Designing a nanobody against a fruit fly single domain-containing protein

The target is a single domain-containing protein from the obscura group of fruit flies, and the sequence used may be just one domain of it. The binding site lies mostly on β-strands, with some help from loops. The binder is a nanobody, numbered sequentially along the chain shown rather than by an antibody scheme. Every structure and binding effect described here is computed, not measured.

Target sequence: MGFTPETEVSLNNYAHTAYPGRCVLDMEPSLVTLELGQGINLPNIPCVVLYCIGDGYGALHKCDHSKPPQSCRYGDFQKLDAAFPDCCQRKIICD

Starting nanobody: QVQLQESGGGLVQPGGSLRLSCAASGTLARYGVMGWYRQAPGKERELVASIYGIDRTAYAESVEGRFTISRDNVKNTLYLQMNSLKPEDTAMYYCRDLVFDSWGQGTQVTVSS

Here is the predicted structure of the unmutated complex.
Amino acid sequence: MGFTPETEVSLNNYAHTAYPGRCVLDMEPSLVTLELGQGINLPNIPCVVLYCIGDGYGALHKCDHSKPPQSCRYGDFQKLDAAFPDCCQRKIICD
Amino acid sequence: QVQLQESGGGLVQPGGSLRLSCAASGTLARYGVMGWYRQAPGKERELVASIYGIDRTAYAESVEGRFTISRDNVKNTLYLQMNSLKPEDTAMYYCRDLVFDSWGQGTQVTVSS
């Protein structure tokens, strides 16, 4: 039985002086750059998407796992290969 | 090519609300990136809210939960609904279209008792 948590968005600074106007992520062994309006699934964090929204600002979209239903807790992710936000879906363990 | 004009600023008491409008003289890009920025005296201009893609929005932490950005494609107008206003929100507010790199001239918001 699945439950889809709410999502959240935060603004972060991804500016880099070598790549003006782009968002830059250090994803060893190489840098990834994003242009205005581009998005990327982060490879090392499941179900997180970053969109570049100008001047080095990035909008980071995440699942909000802090609010399970009352008297319940989240279990395993159920749709990790799905596109955000559907990949946020979790099992619910209620006692 | 887009020309932008803000309106809706003014003097308001703490806890009050204002709705800013940004009228465009051309067709706004449906999936384009637009934003509201603000600049308080002696401070750098900062991003307050952005709208990108069809319905994606992002907010600076200082305004999240209080401000709402929206876009009306029929009227070619960008909005900023500002609720629970604080003195710290006092600034000149600017509309920006990042696809055409266009700025409005700004509208003043003053929150004081």

In the starting model, the nanobody's CDR1 places V33 against target L36 and I53. In CDR2, Y52 rests on target Y51, I53, A59 and H61 and hydrogen-bonds to H61, R56 lies along Y51 and H61 and hydrogen-bonds to Y51, and A58 meets L11. Framework L47 covers target L11 and Y57. In CDR3, R96 forms a salt bridge with target D55, and L98 contacts L36 and G54.

All mutations are in the nanobody. Each mutant is built on the running best and compared with it, beginning with the starting design.

1. L98S, in CDR3, is predicted to be beneficial. Leucine contacts target L36 and G54, whereas the smaller serine keeps only L36. Meanwhile, the nanobody's framework Y37 gains a hydrogen bond and close contact with target D55. Removing bulk may let the tyrosine settle against the aspartate. This mutant becomes the running best.

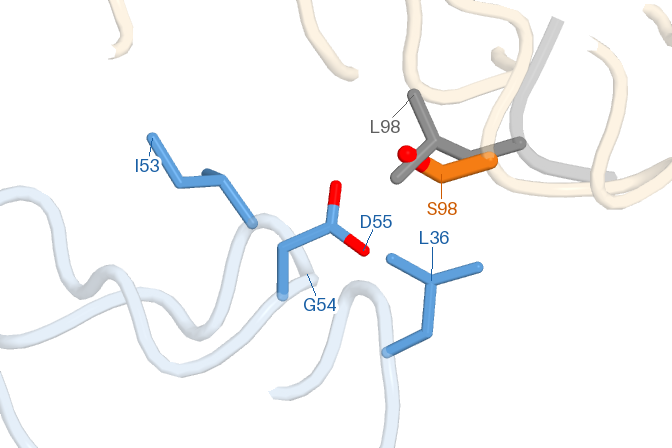
L98S beside target L36, I53, G54 and D55, with the old side chain in gray, the new one in orange and target residues in blue. Throughout, dashed lines are the polar contacts of just the one model drawn; only those that persist from model to model count as bonds in the text.

2. S50I, in CDR2, is predicted to be strongly deleterious. The serine only grazes target I53, and with isoleucine the complex can no longer be modelled with confidence. A hydrophobic side chain might seem a natural partner for I53, but its branched shape may not fit here. S50 stays.

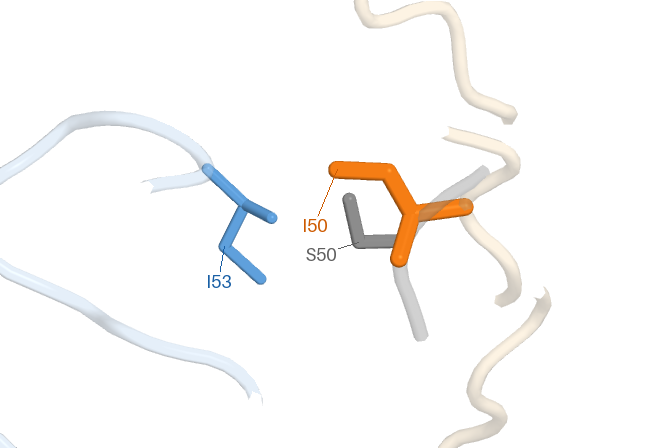
S50I beside target I53.

3. A29S and V33F in CDR1, together with A58V in CDR2, are predicted to be strongly beneficial. Position 29 has no steady target contact before or after. F33 keeps the valine's contacts with target L36 and I53 and adds G37, where the lack of a side chain can let a ring approach the backbone. V58 extends the alanine's contact with target L11 to V9 and S10. Target Y51 loses its contact with nanobody Y52 and its hydrogen bond with R56. Broader nonpolar contact plausibly outweighs these losses, though this mutant cannot assign credit to any one mutation. All three are carried into the new running best.

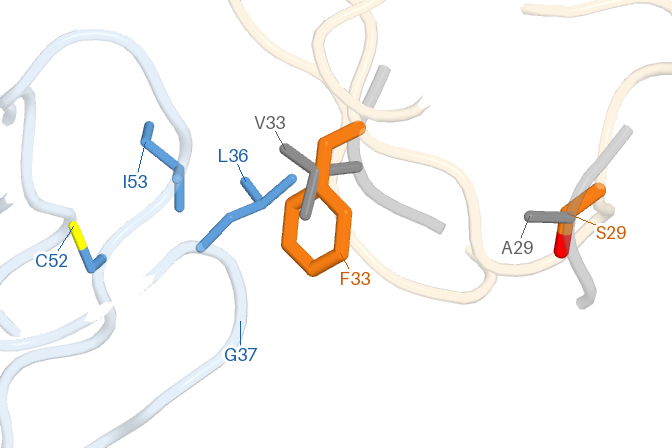
V33F and A29S, with target L36, G37, C52 and I53.

4. Combining F33N in CDR1 with R56V and V58F in CDR2 is predicted to be strongly deleterious. No reliable binding arrangement emerges. Asparagine puts a polar amide where the ring covered target L36, G37 and I53, valine shortens a side chain that brushed Y51 and H61, and phenylalanine adds bulk at V9, S10 and L11. Any of these could be responsible, and none is kept.

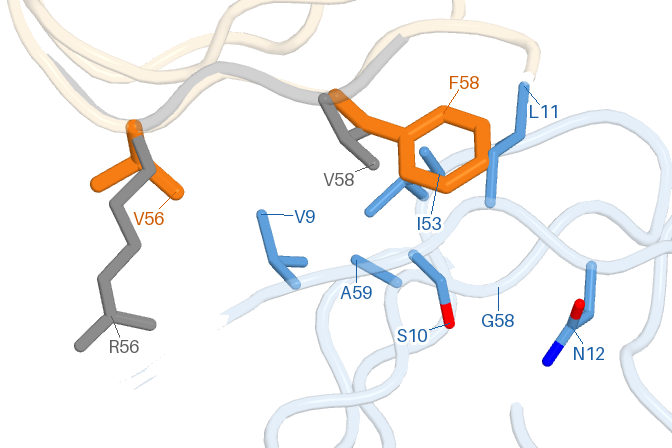
V58F and R56V laid onto the earlier design's pose, near target V9, S10, L11, I53 and A59.

5. V58M is predicted to be strongly deleterious. Valine lies against target V9, S10 and L11, but methionine reaches only L11, and the nanobody sits differently on the target. Both residues are hydrophobic, so the likely issue is shape: a long, flexible chain substitutes poorly for a compact one.

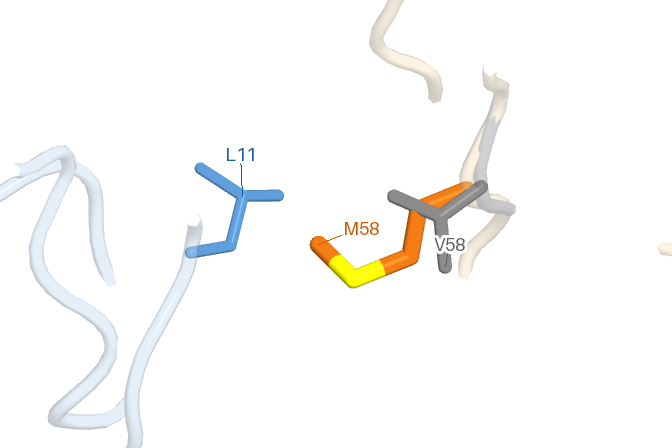
V58M beside target L11, with the old binder laid onto the new pose.

6. On its own, R56V is predicted to be strongly deleterious. The arginine makes only glancing contact with target Y51 and H61 in the running best, yet the mutant's placement becomes uncertain. Such light contacts do not explain so large an effect. Arginine may support the CDR2 conformation, or valine may disturb it.

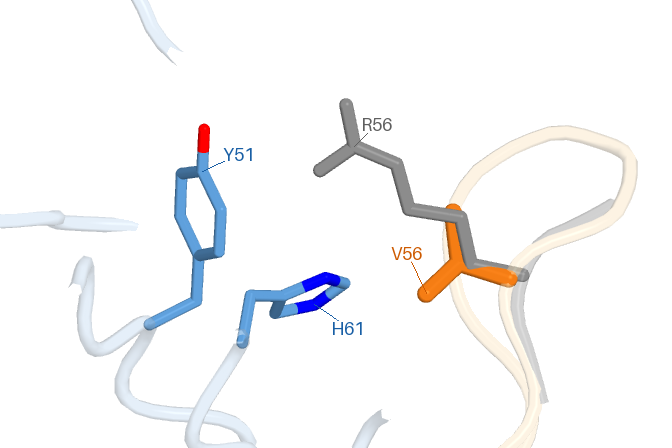
R56V laid onto the earlier design's pose, near target Y51 and H61.

7. The mutant with Y52S in CDR2 and R96K and S98I in CDR3 is predicted to be strongly deleterious. It yields no dependable model of the complex. Serine removes the ring that lay against target I53 and A59 and hydrogen-bonded to H61. Lysine keeps the positive charge that paired with D55 but changes its reach and geometry, while isoleucine restores bulk beside L36. Their effects cannot be separated.

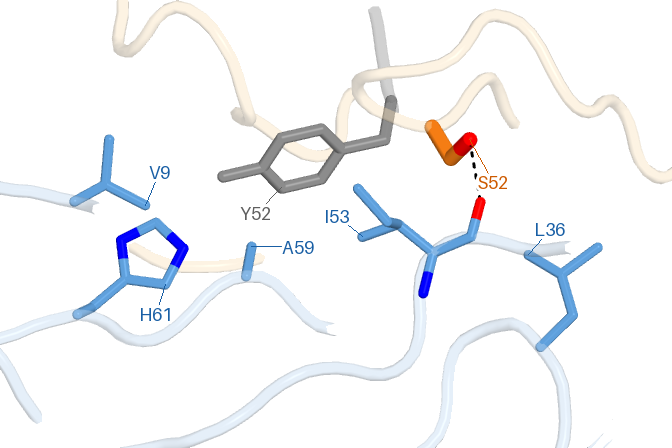
Y52S among target V9, L36, I53, A59 and H61.

8. F33G, R56T and V58A together are predicted to be strongly deleterious. Every mutation shrinks a side chain: the ring over target L36, G37 and I53, the arginine near Y51 and H61, and the valine against V9, S10 and L11. The nanobody finds no convincing position, perhaps because too little contact surface remains.

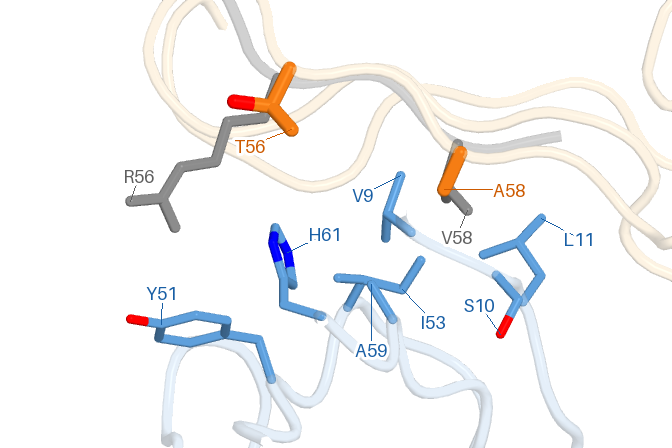
V58A and R56T, with target V9, S10, L11, Y51, I53, A59 and H61.

9. For S50F, the predicted effect is deleterious. Phenylalanine turns the serine's marginal contact with target I53 into a substantial one, so more contact need not mean a better design. The penalty is smaller than with isoleucine, which argues against size as the whole explanation. Both replacements remove a hydroxyl and add bulk, and either change may matter. Serine is retained.

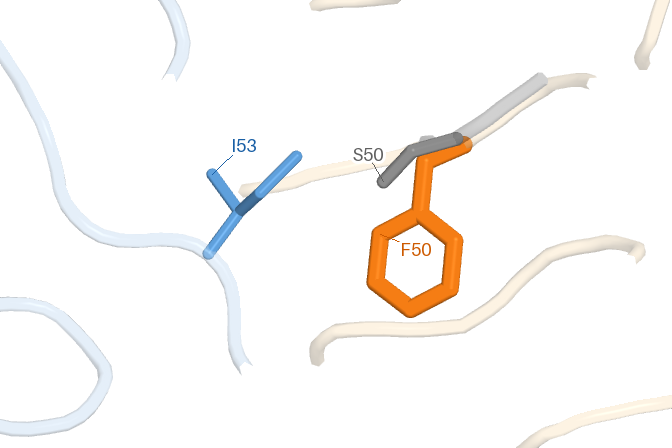
S50F beside target I53.

10. F33L is predicted to be strongly deleterious. Leucine still meets target L36 and I53 but loses G37, and nanobody Y52 regains contact with target Y51. This resembles the pattern seen with the original valine. Hydrophobicity alone appears insufficient at position 33, where the reach and flat face of the ring probably matter.

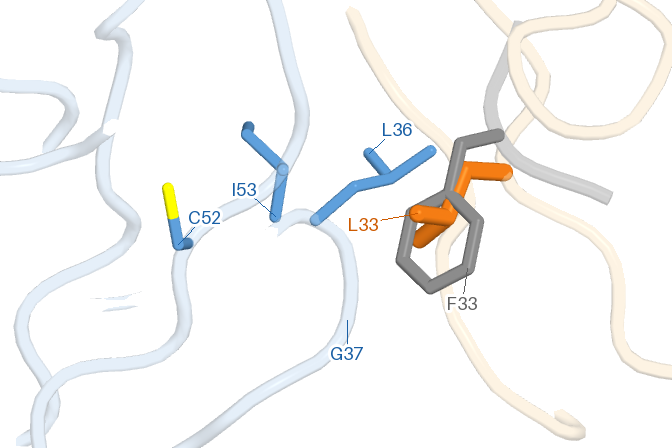
F33L with target L36, G37, C52 and I53.

11. The prediction for V58T is strongly deleterious. Threonine has nearly the shape of valine but exchanges a methyl for a hydroxyl, and the complex is no longer confidently placed. Burying that polar group against target V9, S10 and L11 may cost hydrogen bonds to water without supplying replacements.

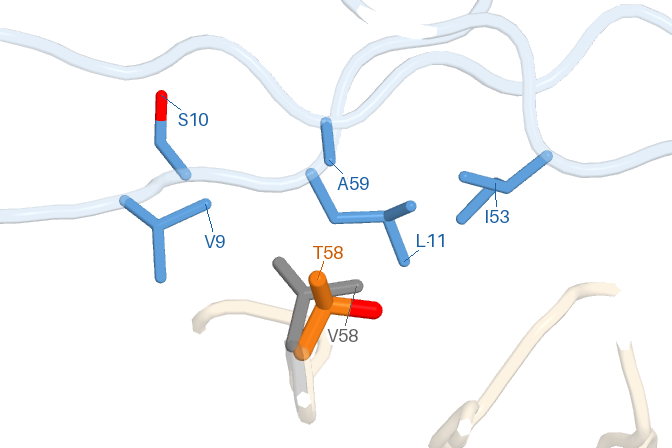
V58T laid onto the earlier design's pose, near target V9, S10, L11, I53 and A59.

12. R96H is predicted to be strongly deleterious. Arginine forms the salt bridge with target D55, and with histidine no trustworthy binding mode is found. Histidine is shorter and mostly uncharged at neutral pH, so it probably cannot sustain that pairing.

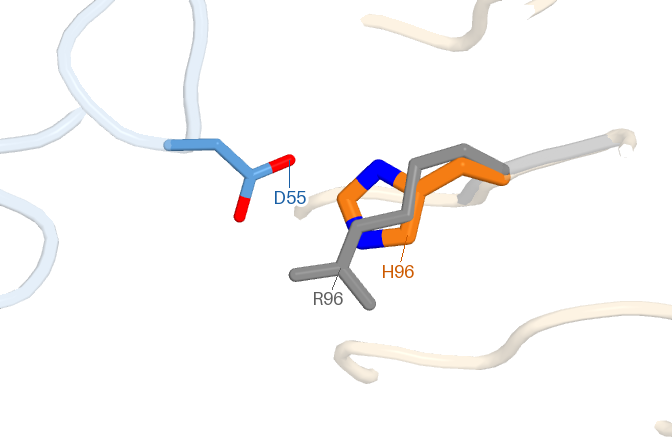
R96H laid onto the earlier design's pose, near target D55.

13. Returning to position 98, S98H is predicted to be strongly deleterious. Histidine keeps the contact with target L36 and adds G54, and nanobody R56 recovers its hydrogen bond to target Y51. However, nanobody Y37 no longer nestles against target D55. The original leucine also touched G54 while Y37 lacked this contact, which suggests that bulk at 98 interferes with the fit around D55.

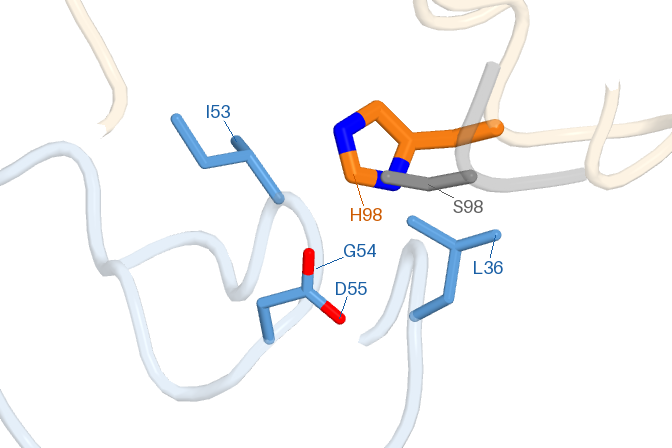
S98H with target L36, I53, G54 and D55.

14. V58A, a reversion to the starting residue, is predicted to be strongly deleterious. The mutant cannot be positioned reliably. In the starting design, alanine reached only target L11, so the valine's extra methyl groups are probably needed to span V9 and S10 too. This isolates the value of V58 within the running best.

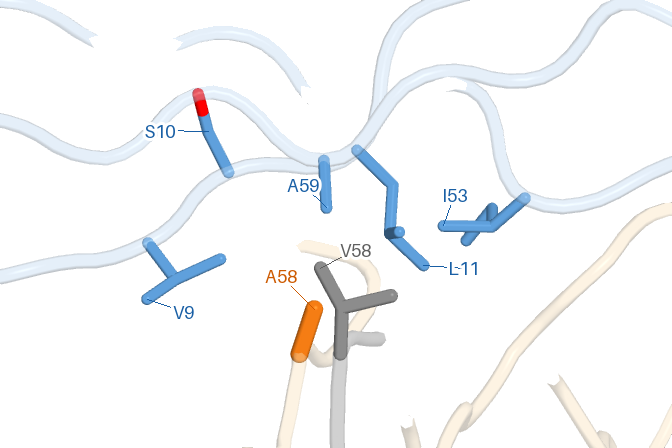
V58A with target V9, S10, L11, I53 and A59.

15. F33L in CDR1, Y59P in CDR2 and S98N in CDR3 are jointly predicted to be strongly deleterious. The binding geometry is left unresolved. The ring over target L36, G37 and I53 is gone, a backbone-constraining proline replaces a tyrosine that skimmed L11, and the residue beside L36 at 98 grows. F33L already fares poorly alone, so this says little about the other two mutations.

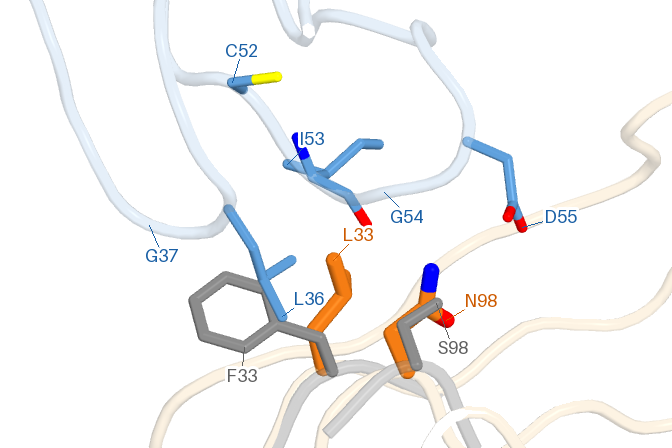
F33L and S98N laid onto the earlier design's pose, near target L36, G37, I53, G54 and D55.

16. F33T is predicted to be strongly deleterious. Whereas leucine preserved some of the phenylalanine's contacts, threonine gives no credible complex. Being smaller and partly polar, it probably covers the nonpolar surface of target L36, G37 and I53 poorly.

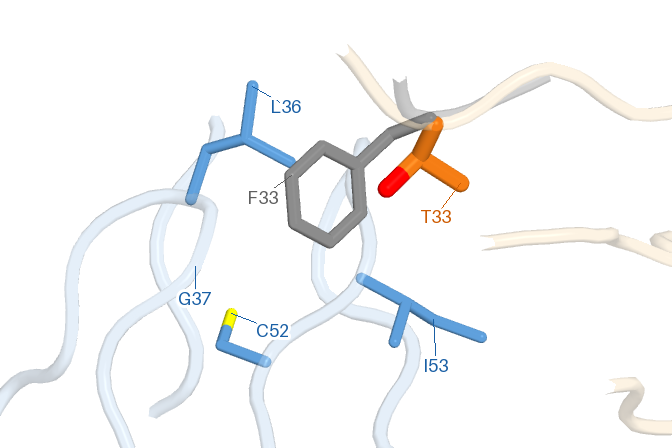
F33T laid onto the earlier design's pose, near target L36, G37, C52 and I53.

17. The CDR2 combination Y52W, R56L and T57S is predicted to be strongly deleterious. The nanobody's placement is again uncertain. Tryptophan enlarges the ring at target I53 and A59 and lacks the tyrosine hydroxyl, leucine removes the charge near Y51 and H61, and serine trims a residue that lightly touched V9. No single cause can be assigned from this mutant.

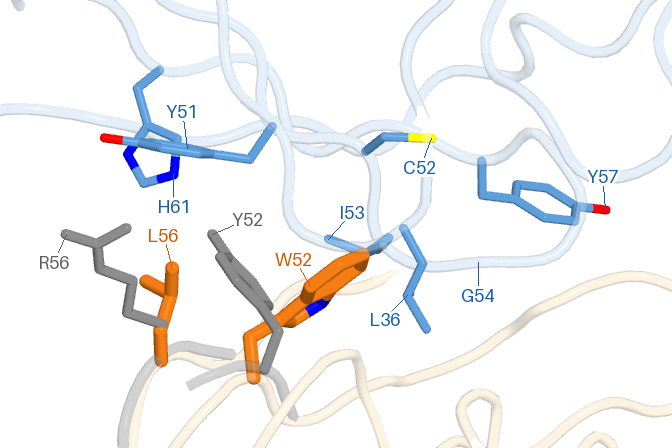
Y52W and R56L laid onto the earlier design's pose, near target L36, Y51, I53, Y57 and H61.

18. Y52W alone is predicted to be strongly deleterious. Tyrosine fits against target I53 and A59 while hydrogen-bonding to H61, and with tryptophan no well-defined complex is obtained. The larger ring may crowd the site, and its NH is unlikely to sit where the hydroxyl did. Y52 is kept.

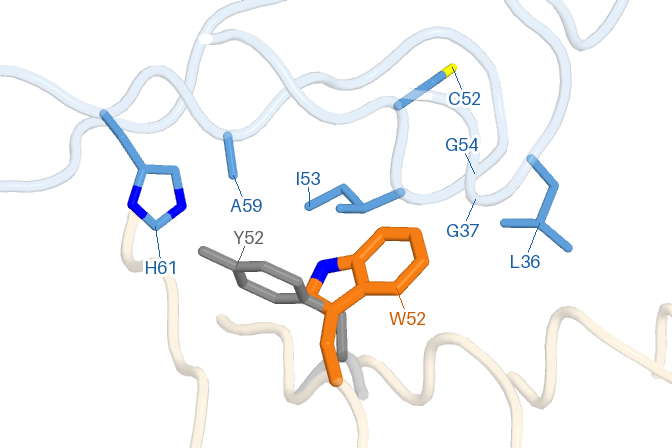
Y52W laid onto the earlier design's pose, near target L36, G37, I53, A59 and H61.

The best design overall is mutant 3, which carries A29S, V33F, A58V and L98S. It is predicted to bind far better than the starting nanobody, although its modelled interface is only moderately confident.

Final nanobody: QVQLQESGGGLVQPGGSLRLSCAASGTLSRYGFMGWYRQAPGKERELVASIYGIDRTVYAESVEGRFTISRDNVKNTLYLQMNSLKPEDTAMYYCRDSVFDSWGQGTQVTVSS

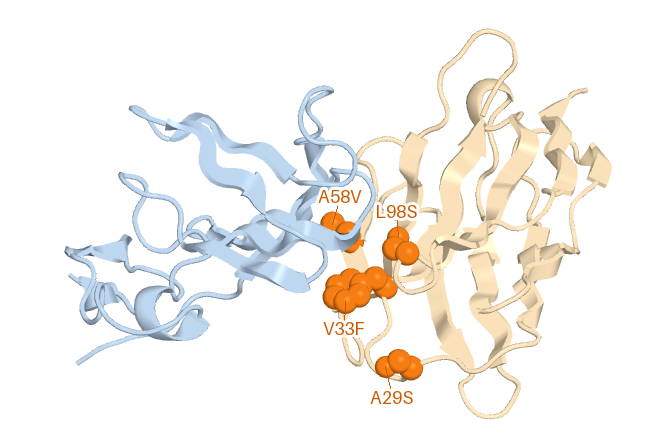
The whole final complex, with the target in pale blue, the nanobody in pale orange and side chains that differ from the start as orange spheres.

For this target, the predictions favor closely fitted nonpolar side chains alongside a few well-placed polar groups. Nanobody position 33 is best served by phenylalanine over target L36, G37 and I53, and position 58 by compact, nonpolar valine against V9, S10 and L11. Tyrosine at 52 combines contact with target I53 and A59 with a hydrogen bond to H61. Target D55 is met by the charge of nanobody R96 and a hydrogen bond from Y37, apparently helped by a small serine at 98. Framework L47, which was never varied, covers target L11 and Y57 and makes a backbone hydrogen bond to Y57.

The predictions also favor keeping nanobody S50 and R56, despite their light contacts. They argue against smaller side chains at 33, shorter, longer or polar ones at 58, bulky ones at 50 or 98, valine at 56, tryptophan at 52 and histidine at 96.